Fitting a nanobody to the sheet of a PAS domain

An exposed beta sheet poses a chemical problem: a binder has to cover its nonpolar side chains while accommodating the polar groups around them. The site on this PAS domain-containing protein from Ochrophyta had strands rich in phenylalanine, valine and isoleucine, bordered by loops bearing glutamine, arginine and lysine.

Target sequence: MQTLQSAQRSFCITDPSLKDNPIVYASASFLSTTGYPLDEVIGKNCRFLQGPGTFPGTVAELAKGIAEGTDTTVTILNYKKDGTPFWNQLFVASLRDINKRVVNYVGVQIPVAGPLPKPGDEPVPFPAKEAKDAPKADGS

Starting nanobody: QLQLVESGGGLVQAGGSLRLSCTASGSYELMGWFRQGPGKEREFVAYIIVDNGSTYYADSVKGRFTISRDNAKNTLYLQMNSLKSEDTAVYYCAAITKSPEEPFVWGKGTRVTVSS

A model of the two together, with the target as the first chain:
Amino acid sequence: MQTLQSAQRSFCITDPSLKDNPIVYASASFLSTTGYPLDEVIGKNCRFLQGPGTFPGTVAELAKGIAEGTDTTVTILNYKKDGTPFWNQLFVASLRDINKRVVNYVGVQIPVAGPLPKPGDEPVPFPAKEAKDAPKADGS
Amino acid sequence: QLQLVESGGGLVQAGGSLRLSCTASGSYELMGWFRQGPGKEREFVAYIIVDNGSTYYADSVKGRFTISRDNAKNTLYLQMNSLKSEDTAVYYCAAITKSPEEPFVWGKGTRVTVSS
């Protein structure tokens, strides 16, 4: 009986015309998913969701897509306010005006299942999906 | 299958008005209009946050265009007044979906031509 209704849309809107591209809107689902209240989210750059297990290569991939102005998808390790890690499939779109300046970024966050790090683990990227008919590992 | 279907485009004289419609299948939390003029990249026009009704406009259309939504019909509108030749473009509806695999969906567009 579980429906897609329980997977609410978590999204935020940022304003790059303000210092450090802060969040200017956060959906109710964004707040409940991350465990942060609105007043701790508005005015901050989304990097506050990153933490010790966040893979720097994924952060760089996200930054590159934003800088190039292309729609960007990454799956990045984020942390709730209580310190709980979760994999966040993040879709980012840029809204550009006639002068090609970005007016806002829109980020959609979709929590996904995956192996979670233990404290002290080296940061790793989100694991590649297995193919439907993944090959046997032993080479028999 | 999630779909956005635009309508209401056409030929209109400068200074005239036109209303675009976007009929949506499914539920969305952010909806908006974009446009692409001849030889130009696609640009933002307006969006509406469905949850609270807040609207945002590109500077080039503020005061002339109004975005609105009819929840009962699941339809997004763009009322375009005081049209100028530079408003000539294909207008696209777009939305944030509830689908995890398809976070954004785009319509096929409706053409607006503003003649002088």

Residues are numbered sequentially along each chain, not by an antibody scheme. All structures and effects on binding were computed predictions, and none was measured.

At the start, the binder's Leu30, Ile96, Pro103 and Phe104 covered a patch that included target Phe11, Phe91 and Val108. Binder Phe34, Phe44 and Tyr47 gathered around target Leu95. Each trial added mutations to the working design, the best sequence up to that point.

The first trial put isoleucine in place of both Tyr47 and Asp51: a worse predicted binder. Tyr47 had rested against target Ile13 and Leu95 and hydrogen-bonded to Asn104, whereas Asp51 only grazed target Tyr25. The variant could not be placed reliably on the target. Isoleucine lacks tyrosine's reach and hydroxyl, a plausible cause, although the mutations were not tested separately.

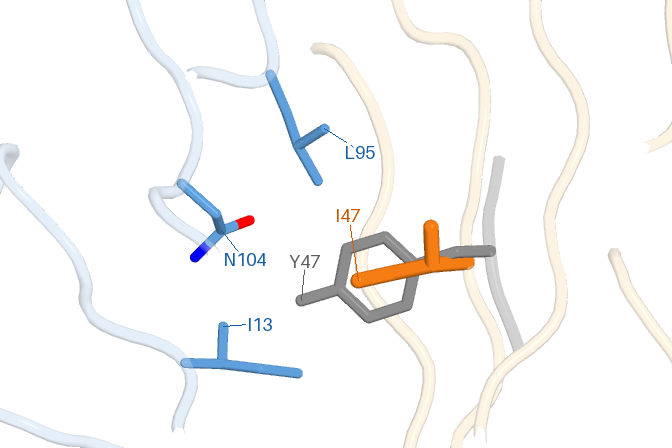
Isoleucine (orange) in place of binder Tyr47 (gray), with target Ile13, Leu95 and Asn104 (blue). Each close-up shows one of several predicted models, with close polar atoms joined by dashes; the description keeps to bonds found in a majority of the models.

The second trial, aspartate in place of Glu29 and threonine in place of Ser99, was worth a look because it improved predicted binding. Glu29 had lain against target Arg9 and Phe11. The shorter aspartate touched Gln8 and Phe11 and hydrogen-bonded to the Arg9 backbone, perhaps outweighing a bond lost between binder Glu43 and the backbone of target Ile98. Binder position 99 stayed marginal. Both mutations were carried forward.

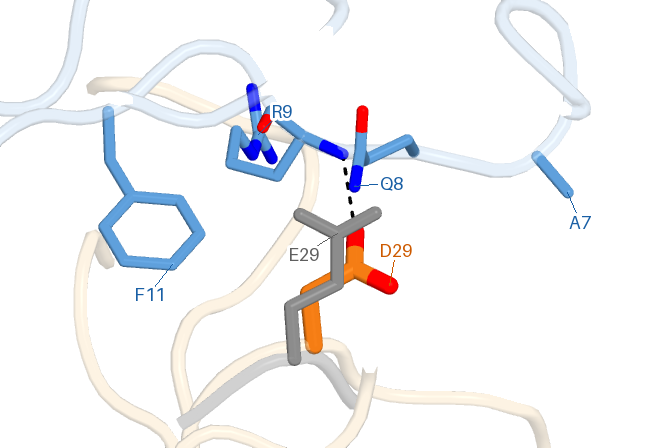
Aspartate in place of binder Glu29, with target Gln8, Arg9 and Phe11.

The variant with arginine in place of Pro103 and tyrosine in place of Phe104 was predicted to engage the target far less strongly than the working design. Both original residues had contacted target Phe91, and Phe104 also reached target Ala93 and Val106. No dependable complex emerged, possibly because a charge and a hydroxyl were costly to bury on this nonpolar surface.

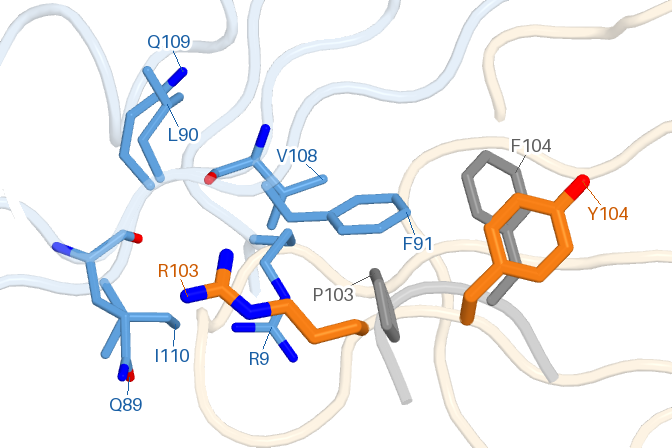
Arginine and tyrosine in place of binder Pro103 and Phe104, overlaid on the earlier pose near target Phe91 and Val108.

Next came glutamate in place of Asp29 and proline in place of Lys98: essentially no change in predicted binding. Glutamate reproduced aspartate's contacts, and proline, like lysine, lay against target Arg9 and bonded to it through the binder backbone. Elsewhere, binder Thr97 lost its bond to Arg9, and Phe104 left target Phe91 and Ala93. Either acid therefore seemed acceptable at position 29, but neither mutation was kept.

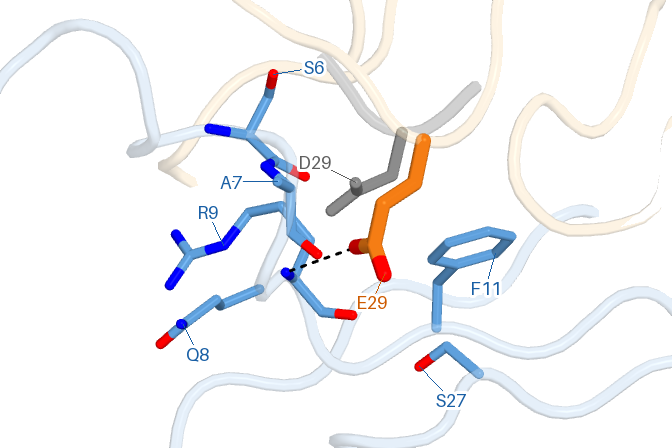
Glutamate in place of binder Asp29, with target Gln8, Arg9 and Phe11.

Tryptophan in place of both Asn52 and Lys98 merited attention because it greatly impaired predicted binding. Asn52 had only brushed target Tyr25, while Lys98 lay alongside target Arg9. The bulky rings may have been hard to accommodate, but the modelled complex was too uncertain to show where.

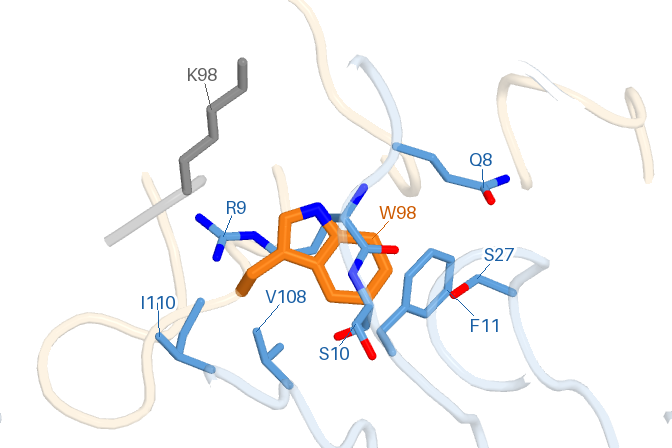
Tryptophan in place of binder Lys98, overlaid on the earlier pose near target Gln8, Arg9 and Phe11.

With leucine in place of Asp29 and glutamine in place of Thr97, the binder was expected to engage far less strongly than the working design. Asp29 had bonded to the backbone of target Arg9, and Thr97 had bonded to that arginine through its own backbone. No convincing arrangement was found. Leucine's side chain cannot form hydrogen bonds, which may account for part of the loss.

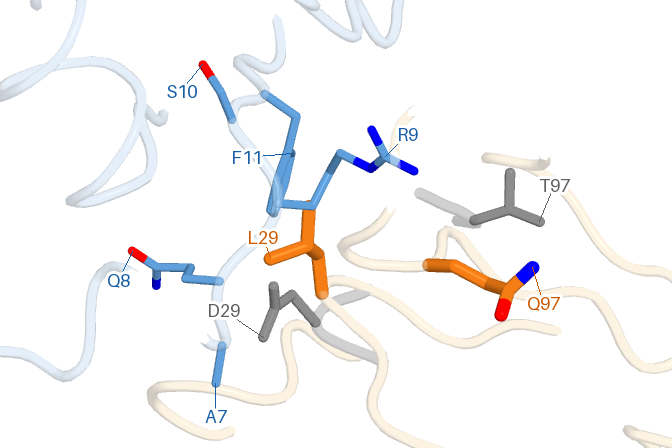
Leucine and glutamine in place of binder Asp29 and Thr97, overlaid on the earlier pose near target Gln8 and Arg9.

The seventh trial put lysine in place of Asp29 and serine in place of Lys98: a far worse predicted binder, with no settled position on the target. Both original residues had bonded to target Arg9. Since proline had been tolerated at 98, suspicion fell more on the charge reversal at 29, which would bring a cation near that arginine, although serine may have contributed.

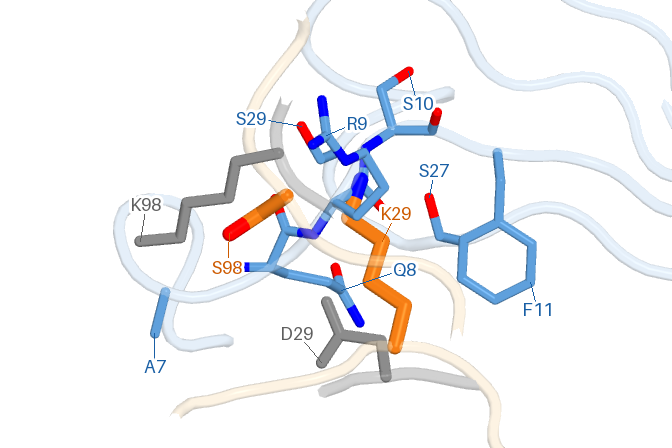
Lysine and serine in place of binder Asp29 and Lys98, overlaid on the earlier pose near target Gln8 and Arg9.

Arginine in place of Tyr47, with aspartate in place of Asn52, was instructive because it sharply weakened predicted binding. Tyr47 had covered target Ile13 and Leu95 while bonding to Asn104, and Asn52 had scarcely reached the target. The variant had no reliable placement. Arginine can donate hydrogen bonds, but its charge probably suited this largely nonpolar spot poorly.

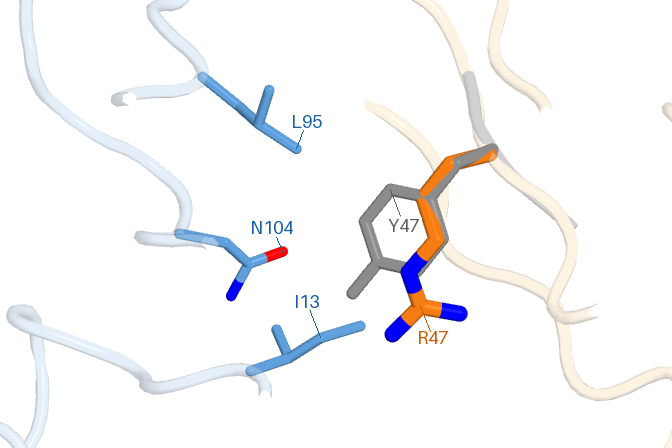
Arginine in place of binder Tyr47, with target Ile13, Leu95 and Asn104.

The variant with leucine in place of Ile96 and glycine in place of Thr97 was predicted to engage more strongly than the working design, and replaced it. Leucine touched target Arg9, Phe11 and Val108 just as isoleucine had, and glycine preserved the backbone bond to Arg9. These contacts did not explain the gain. Removing adjacent beta-branched residues, which restrict the backbone, may have eased the loop's fit.

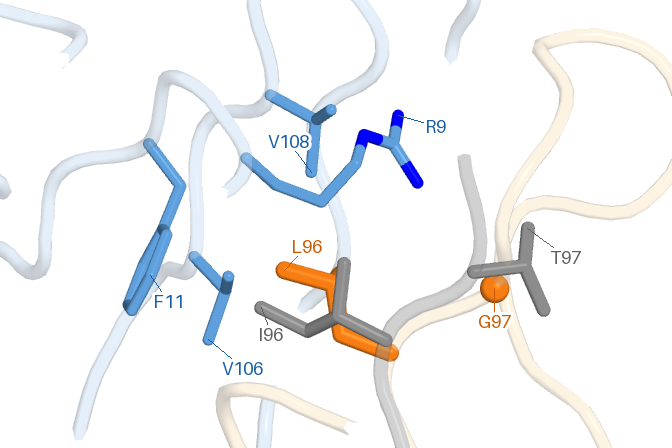
Leucine and glycine in place of binder Ile96 and Thr97, with target Arg9, Phe11 and Val108.

Then came serine in place of Leu30 and leucine in place of Asp51: a far worse binder in the prediction. Leu30 had covered target Phe11 and Val106, and Asp51 by now hydrogen-bonded to target Gln8 and Tyr25. No trustworthy complex resulted. The pair removed both a nonpolar side chain and a hydrogen-bond acceptor, and either loss could have mattered.

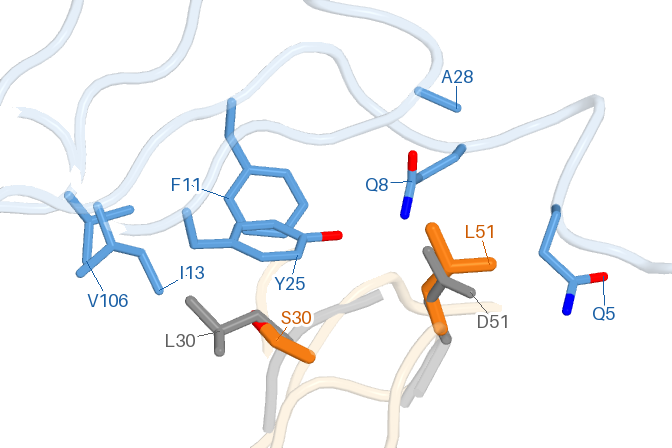
Serine and leucine in place of binder Leu30 and Asp51, overlaid on the earlier pose near target Gln8, Phe11, Tyr25 and Val106.

Leucine in place of Asp29, with isoleucine in place of Leu30, deserved a look because it severely impaired predicted binding. The original neighbours had both touched target Phe11, with Asp29 also bonding to the target's Arg9 backbone. The variant's placement was uncertain. Losing the acid again offered an explanation, but the altered branching at position 30 could also have hurt.

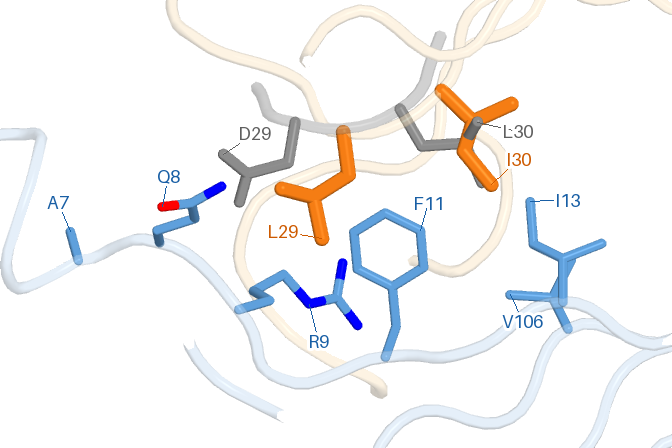
Leucine and isoleucine in place of binder Asp29 and Leu30, with target Arg9, Phe11 and Val106.

With proline in place of Gly97, glycine in place of Pro100 and aspartate in place of Glu101, the binder was predicted to engage more strongly than the working design. Pro97 kept the backbone bond to target Arg9. Gly100 gave up proline's contacts with target Gln89 and Ile110, and Asp101 merely grazed the target, where glutamate had made no steady contact. However, the backbone of binder Glu102 gained a bond to Arg9, and Phe104 gained contact with target Val106. Relocating a rigid proline may have reshaped the loop. All three mutations were kept.

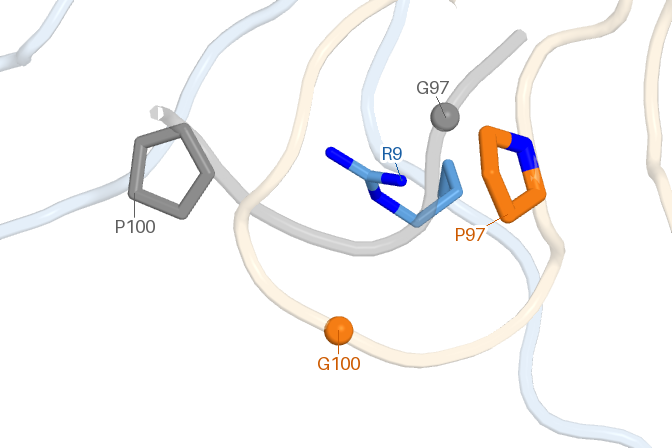
Proline and glycine in place of binder Gly97 and Pro100, with the old binder overlaid on the new pose near target Arg9.

The thirteenth trial put isoleucine in place of Leu30 and tyrosine in place of Gly100: a far worse predicted binder. Ile30 kept leucine's contact with target Phe11 but lost Val106. Tyr100 reached target Ile110, where glycine had only brushed Arg9, and binder Thr99 gained a backbone bond to that arginine. These additions apparently could not offset a poorer fit at 30, lost flexibility at 100, or both.

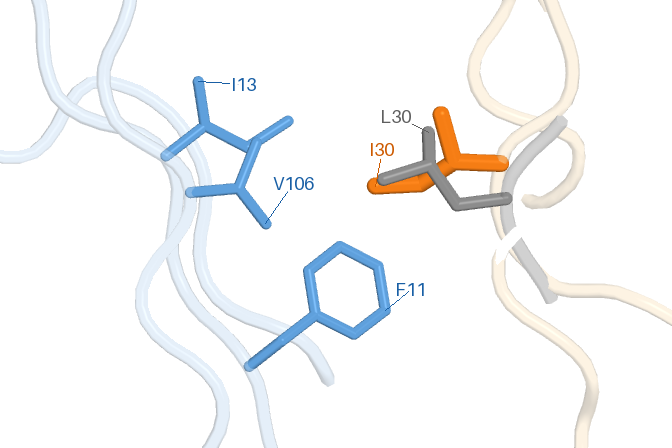
Isoleucine in place of binder Leu30, with target Phe11, Ile13 and Val106.

Isoleucine in place of Leu96, with leucine in place of Pro103, was of interest because it impaired predicted binding. Position 96 kept its partners, while Leu103 extended beyond target Phe91 to Gln89, Val108 and Ile110. Binder Thr99 and Gly100 gained backbone bonds to target Arg9. Yet binder Leu30 and Phe104 both lost target Val106, suggesting that the new contacts came at the expense of existing packing.

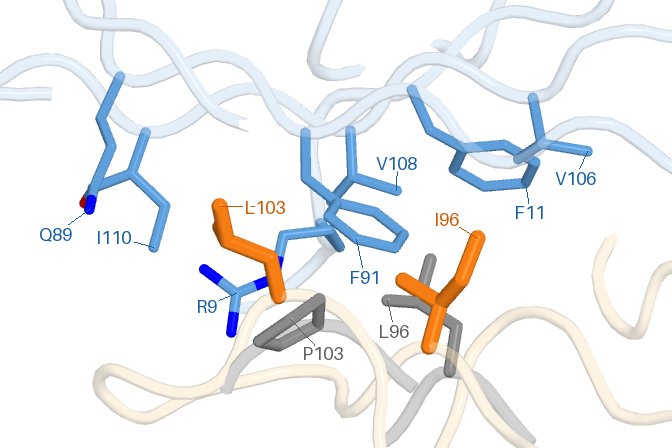
Isoleucine and leucine in place of binder Leu96 and Pro103, with target Phe11, Phe91, Val106 and Val108.

The variant with threonine in place of Asn52, asparagine in place of Leu96 and alanine in place of Lys98 was expected to engage far less strongly than the working design. Asn52 had been peripheral, but Leu96 had covered target Arg9, Phe11 and Val108, and Lys98 by now bonded to the backbone of target Ala7. No reliable complex was obtained. Putting a polar amide against Phe11 and Val108 was one likely cost.

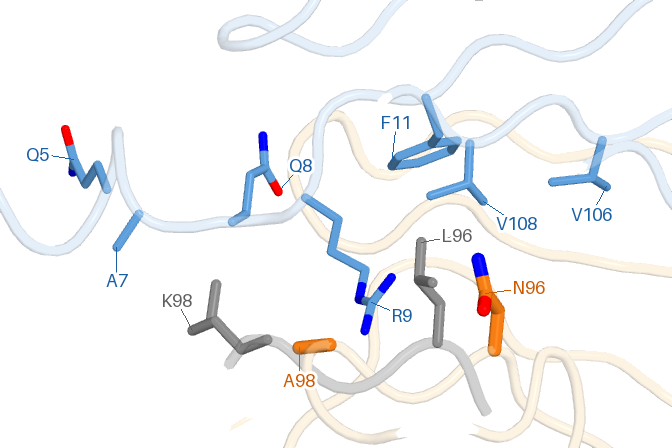
Asparagine and alanine in place of binder Leu96 and Lys98, with target Ala7, Arg9, Phe11 and Val108.

Next were tyrosine in place of Asp51, methionine in place of Lys98 and tryptophan in place of Pro103: a worse predicted binder. Hydrogen bonds from Asp51 to target Gln8 and Tyr25, and from Lys98 to target Ala7, gave way to glancing contacts. Tryptophan spread beyond target Phe91 to Gln89, Val108 and Ile110, but binder Leu30 lost target Phe11. The wider coverage seemingly did not repay these losses.

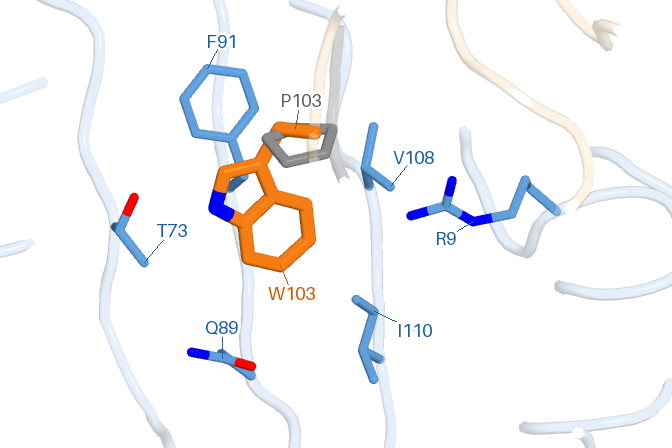
Tryptophan in place of binder Pro103, with target Gln89, Phe91, Val108 and Ile110.

Tyrosine in place of Leu30, with phenylalanine in place of Asp51, was worth examining because it greatly reduced predicted binding. The variant could not be positioned with any certainty. Tyrosine may have been too large for leucine's place on target Phe11 and Val106, and phenylalanine could not reproduce aspartate's hydrogen bonds to target Gln8 and Tyr25.

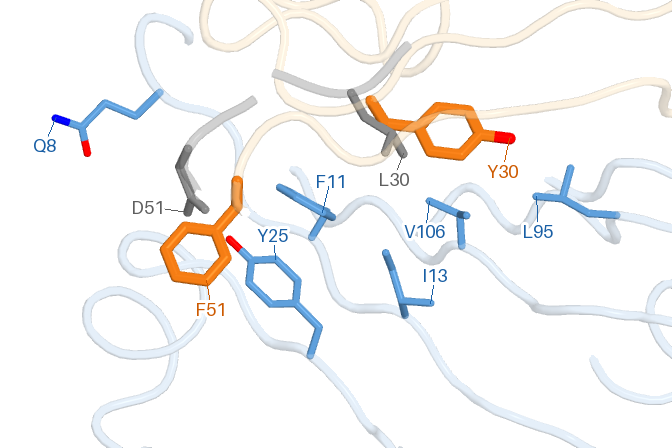
Tyrosine and phenylalanine in place of binder Leu30 and Asp51, with target Gln8, Phe11, Tyr25 and Val106.

The best design overall came from the twelfth trial. It differed from the start by Asp29, Leu96, Pro97, Thr99, Gly100 and Asp101, and was predicted to bind far better, with a confidently modelled interface.

Final sequence: QLQLVESGGGLVQAGGSLRLSCTASGSYDLMGWFRQGPGKEREFVAYIIVDNGSTYYADSVKGRFTISRDNAKNTLYLQMNSLKSEDTAVYYCAALPKTGDEPFVWGKGTRVTVSS

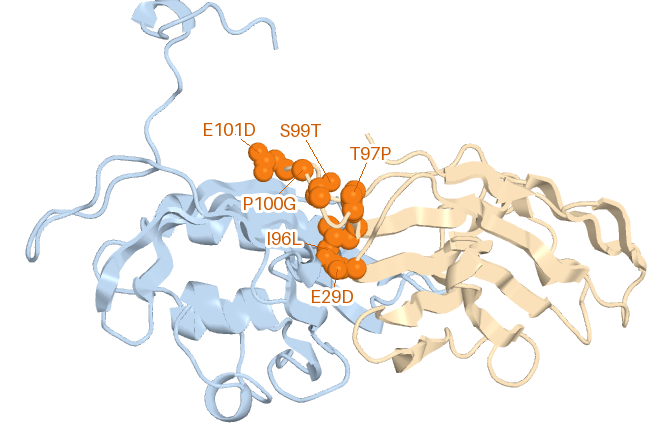
The final complex, with the target pale blue, the binder pale orange and side chains that differ from the start as orange spheres.

For this target, the predictions favored closely fitted nonpolar side chains over the sheet: binder Leu30 on target Phe11 and Val106, Leu96 on target Phe11 and Val108, and Pro103 and Phe104 on target Phe91. Binder Tyr47 supplied a ring for target Ile13 and Leu95 and a hydroxyl for Asn104. Binder Phe34, Phe44 and Ile49 extended this cover, with Phe44 also pairing backbone to backbone with target Arg96, but these were never varied.

At the polar rim, the predictions favored an acid at binder position 29 for the backbone of target Arg9, and aspartate at 51 for target Gln8 and Tyr25. They also favored a binder loop containing Pro97 and Gly100 that offered its own backbone to Arg9. They disfavored variants that removed those acids, put charged or small polar groups over the nonpolar strands, changed the shape of binder Leu30, or enlarged binder position 103. Because mutations always came in groups, each preference for a single position remained an inference.